Mutating a minibinder against 4-oxalocrotonate tautomerase

The target was 4-oxalocrotonate tautomerase from Burkholderiales.

Target sequence: MPYLEILASPAPAARKRTAVQALTRSLVEHFGVSPQTVTVFFVATREDDYAHAGQLGETTVGQRVFAKLHAYPRHLTQRRAVVAAMTPVLAACFCTSPANVAIYFLDRARDEVAHGGTLVCDEPLTCPVTP

Starting binder sequence: QNSYEFYKKLTKEELEEQFEFLADLYALYQKSGYISKSNLEWVAEQLFYLFEEMMEVGSEEQMEKMYEKLLKKGMSEEEIEKMFEELYKKYKKF

Structure prediction before any mutation:
Amino acid sequence: MPYLEILASPAPAARKRTAVQALTRSLVEHFGVSPQTVTVFFVATREDDYAHAGQLGETTVGQRVFAKLHAYPRHLTQRRAVVAAMTPVLAACFCTSPANVAIYFLDRARDEVAHGGTLVCDEPLTCPVTP
Amino acid sequence: QNSYEFYKKLTKEELEEQFEFLADLYALYQKSGYISKSNLEWVAEQLFYLFEEMMEVGSEEQMEKMYEKLLKKGMSEEEIEKMFEELYKKYKKF
Repeated sequence: MPYLEILASPAPAARKRTAVQALTRSLVEHFGVSPQTVTVFFVATREDDYAHAGQLGETTVGQRVFAKLHAYPRHLTQRRAVVAAMTPVLAACFCTSPANVAIYFLDRARDEVAHGGTLVCDEPLTCPVTP
Repeated sequence: QNSYEFYKKLTKEELEEQFEFLADLYALYQKSGYISKSNLEWVAEQLFYLFEEMMEVGSEEQMEKMYEKLLKKGMSEEEIEKMFEELYKKYKKF
């Protein structure tokens, strides 16, 4: 299930390809998910798609990167590890400092996710719950 | 999937840009207290494959630029020399 939305300025495909690999490895290692369950969206933002402190566009602080991580709840130690692993990847991918990376954890209940027309809470329990 | 095959498709300029990105990532991972050895090794491996392709198509001038970029990213001369030594060992087996 883990699903990343990354709102940031455009970046070359080669950097995004490597970033996806590193981000997926982080979730596999620290969230204990299968790589097959990890989805990443890059949502390219133009300068006029972003505002901060009431000011439209990127300012003196440089490019901002916002990542929304939708996942089932995890322990604080797992979140710390994911933050430490993902922040440098996102900063390097978008040529900005780690200080400009924000990661939001959106904890999803099993009745908030559906695959192929079926809610996760309605799926058979044939394996341990992971993603 | 196959990083080596992917890097072969890049232009010289794209290879340089990708190298700088991986060098940045390596330096940041090295300084973090939370990055596993496995993830650091994986980045080093990507640098290795990328450098291997640059050696095949690159010039002395490009290799000097890469060295300077690694220093700029905060890698010590010892770390850079160790990385190049590993590449030379692999290249000399050829």

All structures and outcomes described here are computed predictions, untested by experiment.

Round 1. With L25K, the binder was predicted to bind the target far less tightly. Leu25, in the binder's second helix, had rested against the target's Pro88 and Val89, and the variant could not be placed reliably on the target. Lysine probably suited this nonpolar patch poorly, since burying a charge without a partner is costly. The starting design remained the current lead.

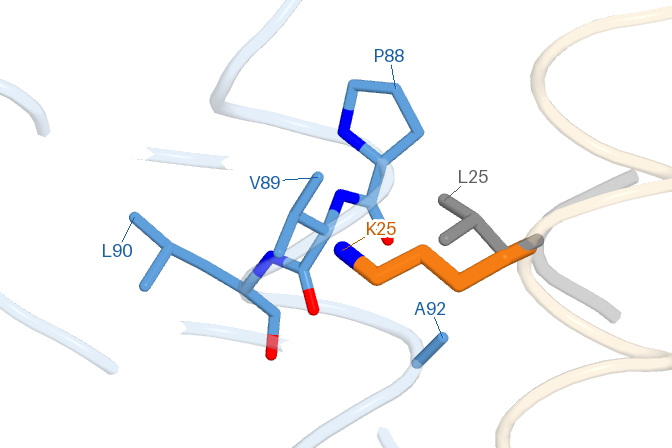
L25K, overlaid on the earlier pose, near target Pro88 and Val89, with the old side chain gray, the new one orange and target residues blue. Only one of the repeated predictions is pictured each time, with dashes for its possible hydrogen bonds; only those that persist from model to model count as bonds in the text.

Round 2. Under I35V/S36Q/N39R, the modelled interface became much weaker, and no dependable binding arrangement emerged. In the binder, loop residue Ile35 had touched target Ala85, Ser36 had hydrogen-bonded to target Glu29, and Asn39, in the third helix, to target Arg25 and Glu29. Arginine at 39 may have repelled the target's Arg25, although its effect could not be separated from the others. The variant was dropped.

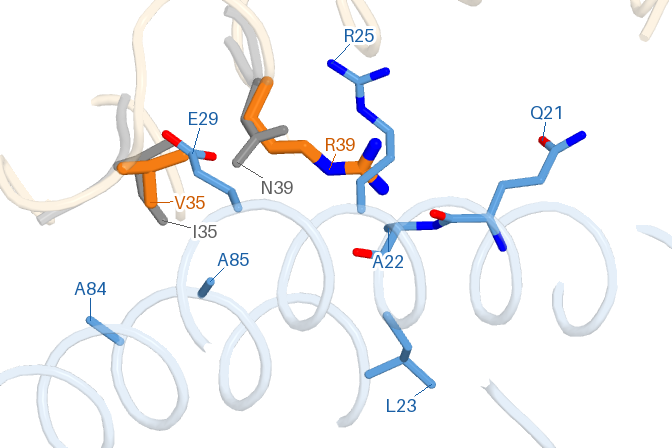
N39R and I35V, overlaid on the earlier pose, near target Arg25, Glu29 and Ala85.

Round 3. Q18R/F21H/S32D was expected to weaken the complex greatly, and it left the binder's position uncertain. All three sites lay in the binder's second helix. Gln18 had hydrogen-bonded to target Thr18 and the backbone of Ala14, Phe21 had lain against target Arg15, Thr18, Ala92 and Cys93, and Ser32 had only grazed target Ala84. A polar histidine in that largely nonpolar site, or an arginine close to target Arg15, could have been responsible. None was kept.

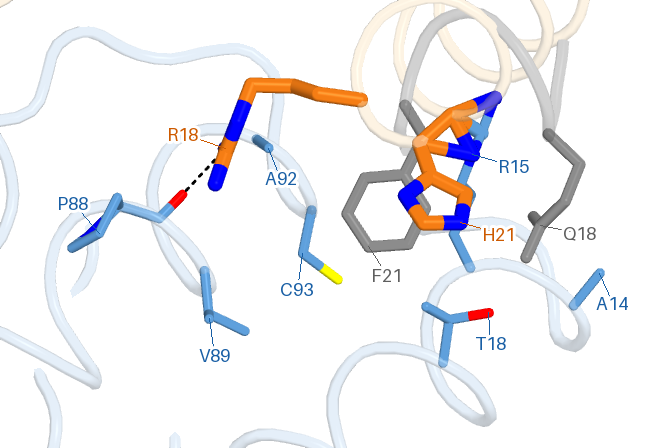
F21H and Q18R near target Ala14, Arg15, Thr18, Ala92 and Cys93.

Round 4. With F6L/L22M/S32G, predicted binding was looser, and the model settled on no reliable placement. Phe6, in the binder's first helix, had covered target Ala14 and Arg17, whereas binder Leu22 and Ser32 had merely brushed target Thr18 and Ala84. Glycine tends to destabilize helices and may have contributed, but the contacts did not identify a cause. The current lead stood.

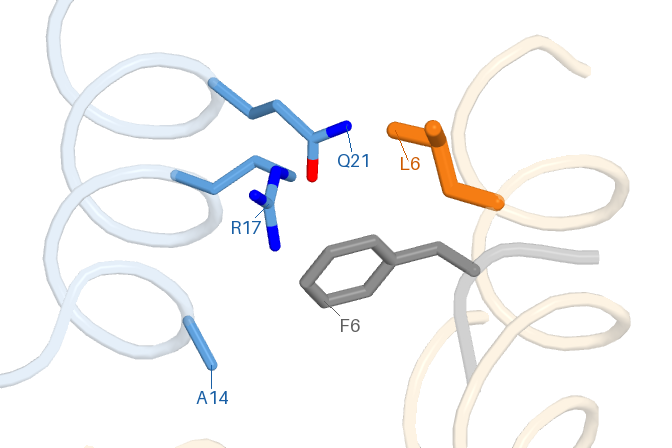
F6L near target Ala14, Arg17 and Gln21.

Round 5. Under L28F/I35M/W42H, the computed interface became far weaker and had no well-defined arrangement. Binder Leu28 and Ile35 had contacted target Pro88 and Ala85, respectively. Trp42, in the binder's third helix, had spread across target Gln21, Ala22 and Arg25. The smaller, more polar histidine plausibly covered that surface poorly, though the other mutations may also have mattered. All were discarded.

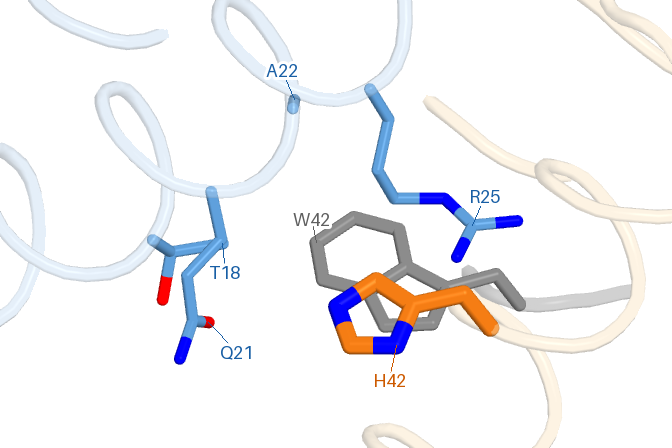
W42H, overlaid on the earlier pose, near target Gln21, Ala22 and Arg25.

Round 6. Y29M was expected to leave the strength of the complex about the same. Tyr29, in the binder's second helix, had hydrogen-bonded to the backbone of target Ala85 and touched Pro88 and Val89. Methionine retained only the Pro88 contact, while binder Leu28 reached target Pro98 and binder Trp42 reached target Thr18. The hydrogen bond thus seemed dispensable, perhaps because new packing offset its loss. Tyrosine stayed.

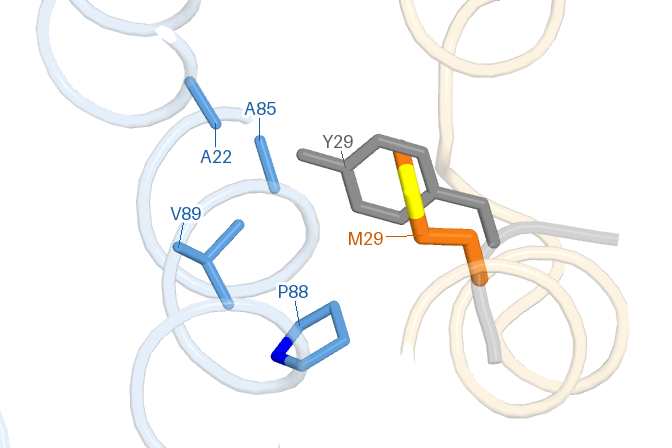
Y29M near target Ala85, Pro88 and Val89.

Round 7. With E17D, the binder was predicted to bind more tightly. Glu17, in its second helix, had made no lasting contact, but aspartate lay against target Arg15 and formed a salt bridge with it. The charge was unchanged, so the shorter side chain probably held its carboxylate in a better position. Binder Phe21, Leu28 and Tyr29 also gained packing against target Ala19, Pro98 and Ala85, respectively. This variant became the current lead.

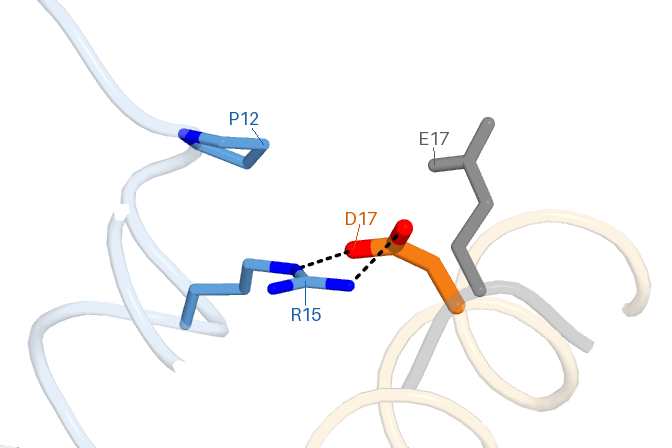
E17D near target Pro12 and Arg15.

Round 8. Under D24V/L28E, the modelled interface became stronger. In the binder's second helix, Asp24 had skimmed target Ala92, and valine made no persistent contact. Glu28 kept leucine's contact with target Pro88 but lost that with Pro98. These contacts did not explain the gain, although removing a charge from beside nonpolar Ala92 may have helped. Both mutations entered the current lead.

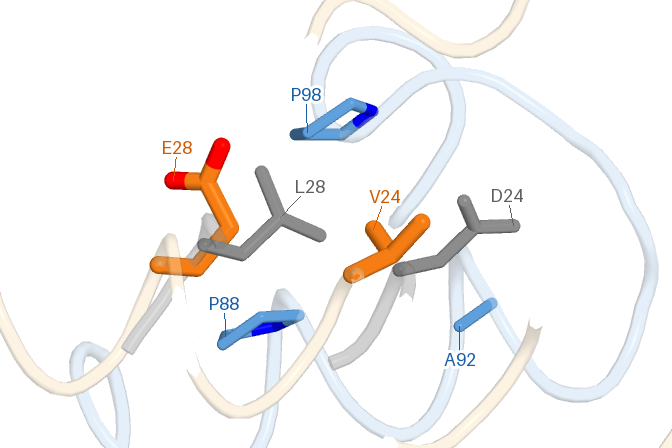
L28E and D24V near target Pro88, Ala92 and Pro98.

Round 9. S3N/Q18N/N39M was expected to leave the complex about as stable as the current lead's. Asn3, in the binder's first helix, hydrogen-bonded to target Arg17 and Gln21, which serine had scarcely reached. Binder Asn18 preserved glutamine's hydrogen bonds but not its packing on target Ala14, and binder Met39 exchanged a hydrogen bond to target Arg25 for packing. Elsewhere, binder Ile35 reached target Ala84, while binder Tyr34 lost target Arg80 and Ala81, and binder Ser38 lost its bond to Arg25. Gains and losses apparently balanced, and the set was not adopted.

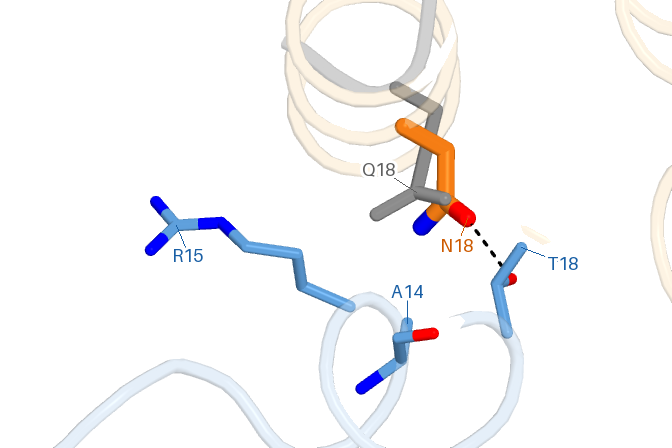
Q18N near target Ala14, Arg15 and Thr18.

Round 10. With D17E/E28Y, the binder was predicted to hold the target less tightly. Restoring glutamate at binder position 17 removed the salt bridge to target Arg15, while Tyr28 touched target Pro88 just as glutamate had. Binder Asn39 also lost its hydrogen bond to target Arg25, although binder Ser38 gained one to target Glu29. Given round 7, the missing salt bridge was a likely contributor. The current lead was retained.

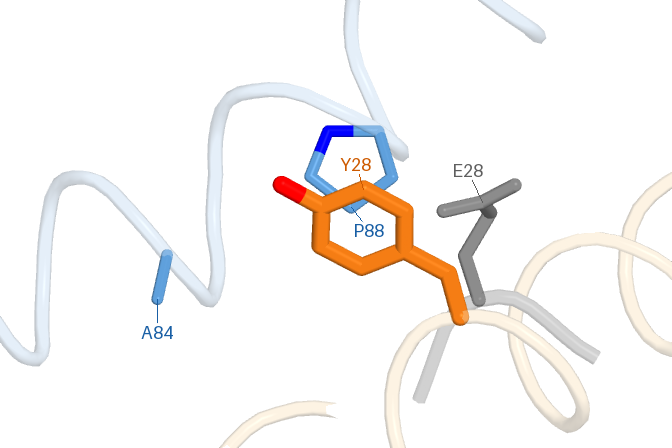
E28Y near target Ala84 and Pro88.

Round 11. Under L10I/F21I/N39I, the computed interface became much weaker, and the binder could not be positioned with confidence. Leu10, in a binder loop, had been marginal to target Ala14, but binder Phe21 had spanned target Arg15, Thr18, Ala19, Ala92 and Cys93. Branched isoleucine may have been unable to fill the space of that flat ring, and at position 39 it could not reproduce asparagine's hydrogen bond to target Arg25. The variant was set aside.

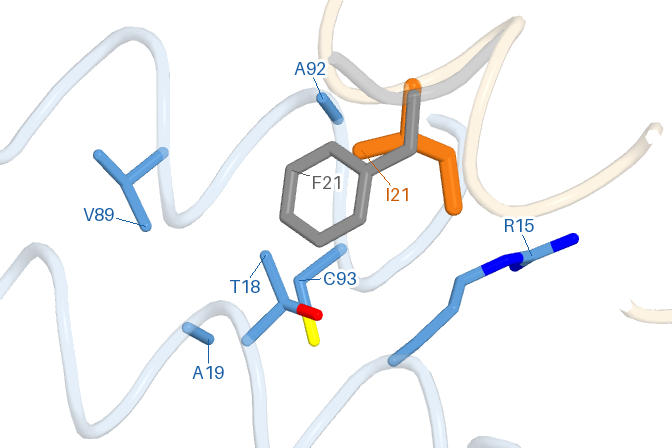
F21I, overlaid on the earlier pose, near target Arg15, Thr18, Ala19, Ala92 and Cys93.

Round 12. K65E was expected to leave binding essentially unchanged. Neither lysine nor glutamate at this site in the binder's fourth helix made sustained contact with the target, which probably explained why reversing the charge mattered so little. Lysine was kept.

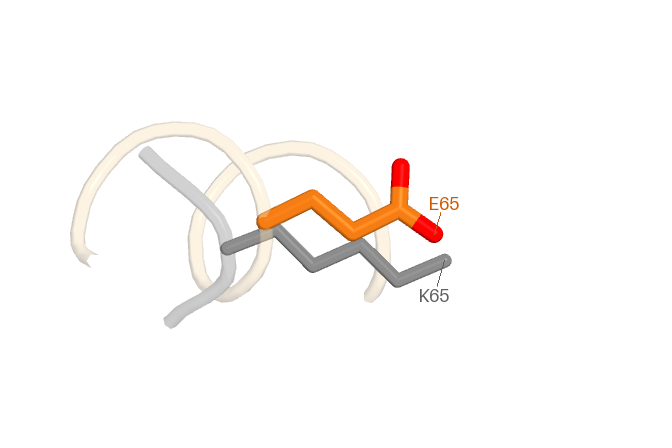
K65E, with no target residue close enough to be drawn.

Round 13. With F6V/F21Y/N39K, predicted binding was far looser, and no trustworthy placement was found. Valine offered less surface than binder Phe6 to target Ala14 and Arg17. Tyrosine added a hydroxyl to the largely nonpolar site of binder Phe21, and Lys39 would have brought a positive charge toward target Arg25. The last two changes echoed rounds 3 and 2, but neither was isolated. The current lead was unchanged.

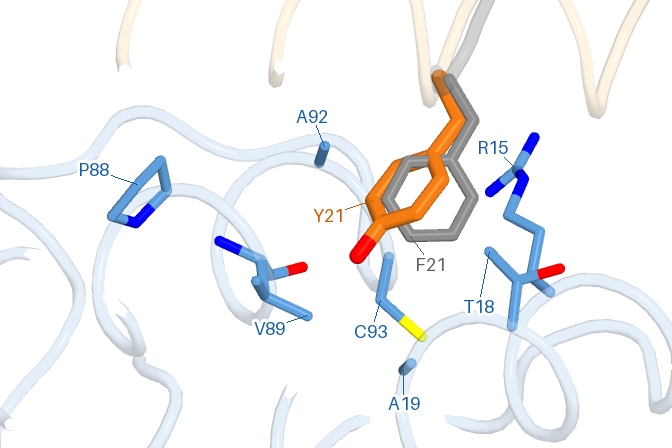
F21Y, overlaid on the earlier pose, near target Arg15, Thr18, Ala92 and Cys93.

Round 14. Under F6A/L25W/Y34M, the modelled interface became neither stronger nor weaker. Binder Ala6 gave up the contacts with target Ala14 and Arg17, and Met34, in a binder loop, kept target Arg80 and Ala84 but lost Ala81. Binder Trp25 retained target Pro88 and Val89 and extended to Thr18 and Ala22, possibly compensating. Position 25 therefore seemed to accept a larger nonpolar residue, and Phe6 was not indispensable in this setting. The mutations were not carried forward.

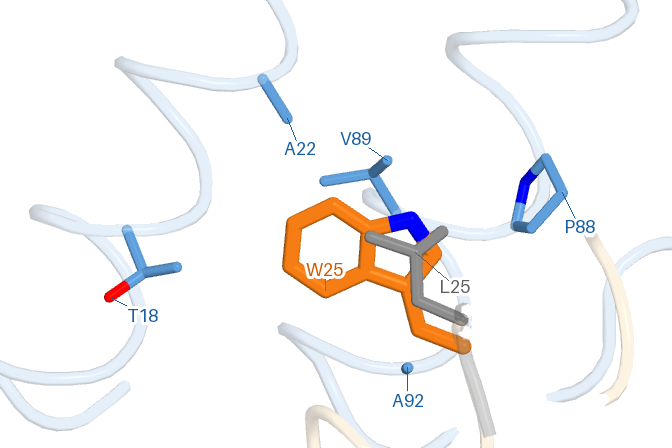
L25W near target Thr18, Ala22, Pro88 and Val89.

Round 15. Q18N/I35T/N39M was expected to strengthen the complex. Binder Asn18 again preserved the hydrogen bonds to target Thr18 and the Ala14 backbone. Binder Thr35 gave up isoleucine's contact with target Ala85, while Met39 replaced a hydrogen bond with packing across target Ala22, Arg25 and Ser26. Binder Tyr34 left target Arg80 and Ala81 to hydrogen-bond and pack with His30, binder Glu14 reached target Ala14, and binder Ser38 lost its bond to Arg25. Round 9 had differed only in carrying S3N instead of I35T, so threonine may have let the loop and Met39 settle more favorably. This variant became the current lead.

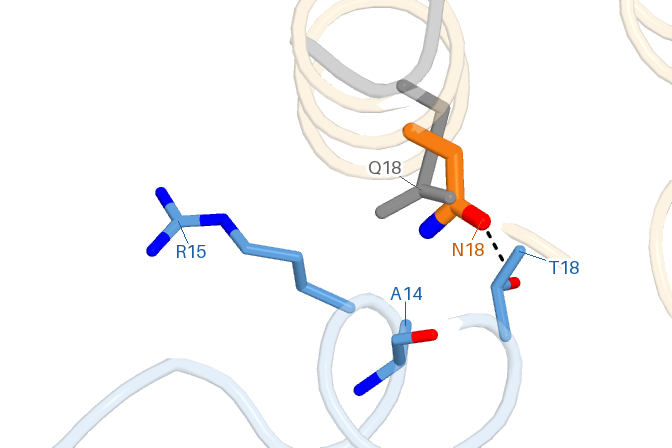
Q18N near target Ala14, Arg15 and Thr18.

Round 16. With K31R/L40M/W42L, the binder was predicted to bind far less tightly. Binder positions 31 and 40 made no lasting target contact before or after. Leu42 kept only target Arg25, losing tryptophan's contacts with Gln21 and Ala22, and binder Asn18 lost its bond to the target's Ala14 backbone. New hydrogen bonds from binder Tyr7 to target Thr18 and binder Ser38 to target Arg25 apparently did not compensate. Losing the broad ring was the likeliest cause, and the variant was dropped.

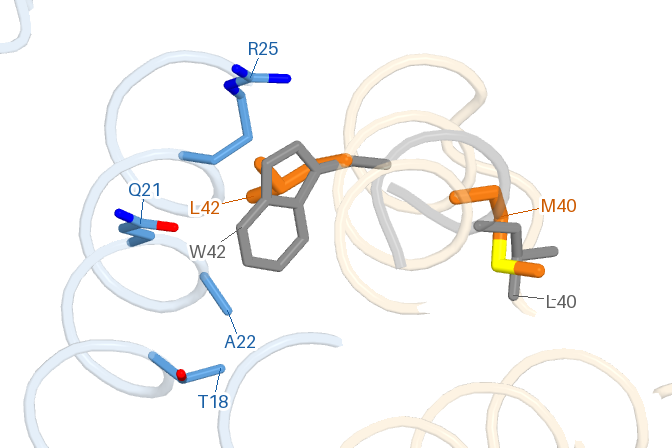
W42L and L40M near target Gln21, Ala22 and Arg25.

Round 17. Under E20I/W42F, the computed interface became weaker. Binder position 20 had no stable target contact in either form, and Phe42 still touched target Gln21, Ala22 and Arg25. Binder Asp17 gained packing on target Arg15, but binder Tyr34 and Met39 lost theirs on target His30 and Ala22. The smaller ring may have supported the neighboring contacts less well, although an effect of E20I could not be excluded. Neither mutation was kept.

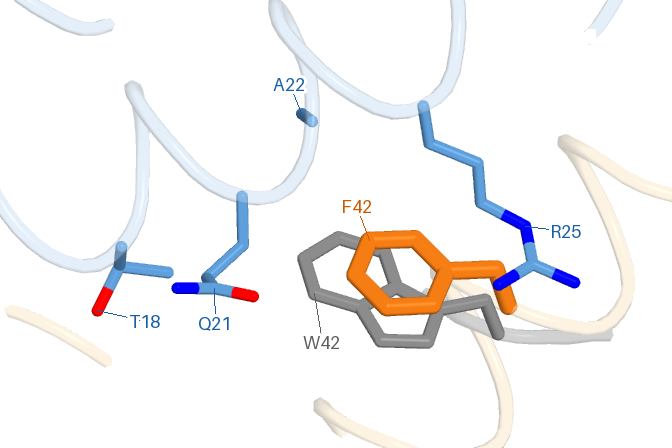
W42F near target Thr18, Gln21, Ala22 and Arg25.

The best design overall came from round 15 and carried E17D/Q18N/D24V/L28E/I35T/N39M. It had a confidently modelled interface and was predicted to bind far better than the starting design.

Final binder sequence: QNSYEFYKKLTKEELEDNFEFLAVLYAEYQKSGYTSKSMLEWVAEQLFYLFEEMMEVGSEEQMEKMYEKLLKKGMSEEEIEKMFEELYKKYKKF

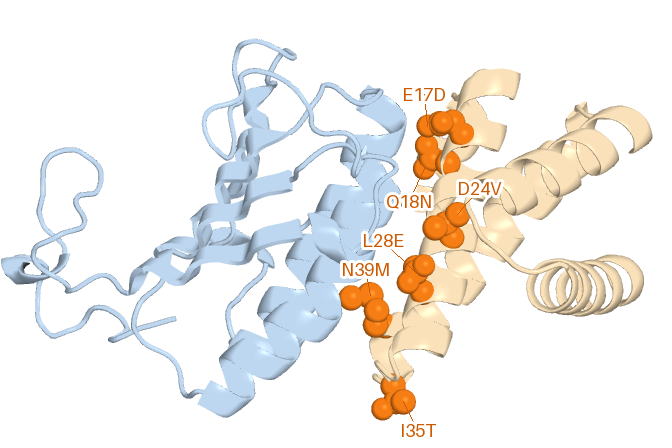
The whole final complex, with the target pale blue, the binder pale orange and side chains that differ from the start as orange spheres.

The predictions favored a binder that covered the target's helical surface with large, mostly nonpolar side chains. These were phenylalanine at binder position 21 between target Thr18 and Ala92, leucine or tryptophan at 25 against target Pro88 and Val89, and tryptophan at 42 over target Gln21, Ala22 and Arg25. Every variant that replaced Phe21 or Trp42 fared worse, although each also carried other mutations.

Around this core, the predictions favored aspartate at binder position 17 to pair with target Arg15, the only gain traced to a single mutation. They also favored an amide at 18 to bond with target Thr18 and the Ala14 backbone, valine at 24 together with glutamate at 28, and methionine at 39 when combined with Asn18 and Thr35. They argued against lysine at binder position 25 and, less directly, against polar groups at 21, smaller side chains at 42 and positive charge at 39, beside the target's Arg25.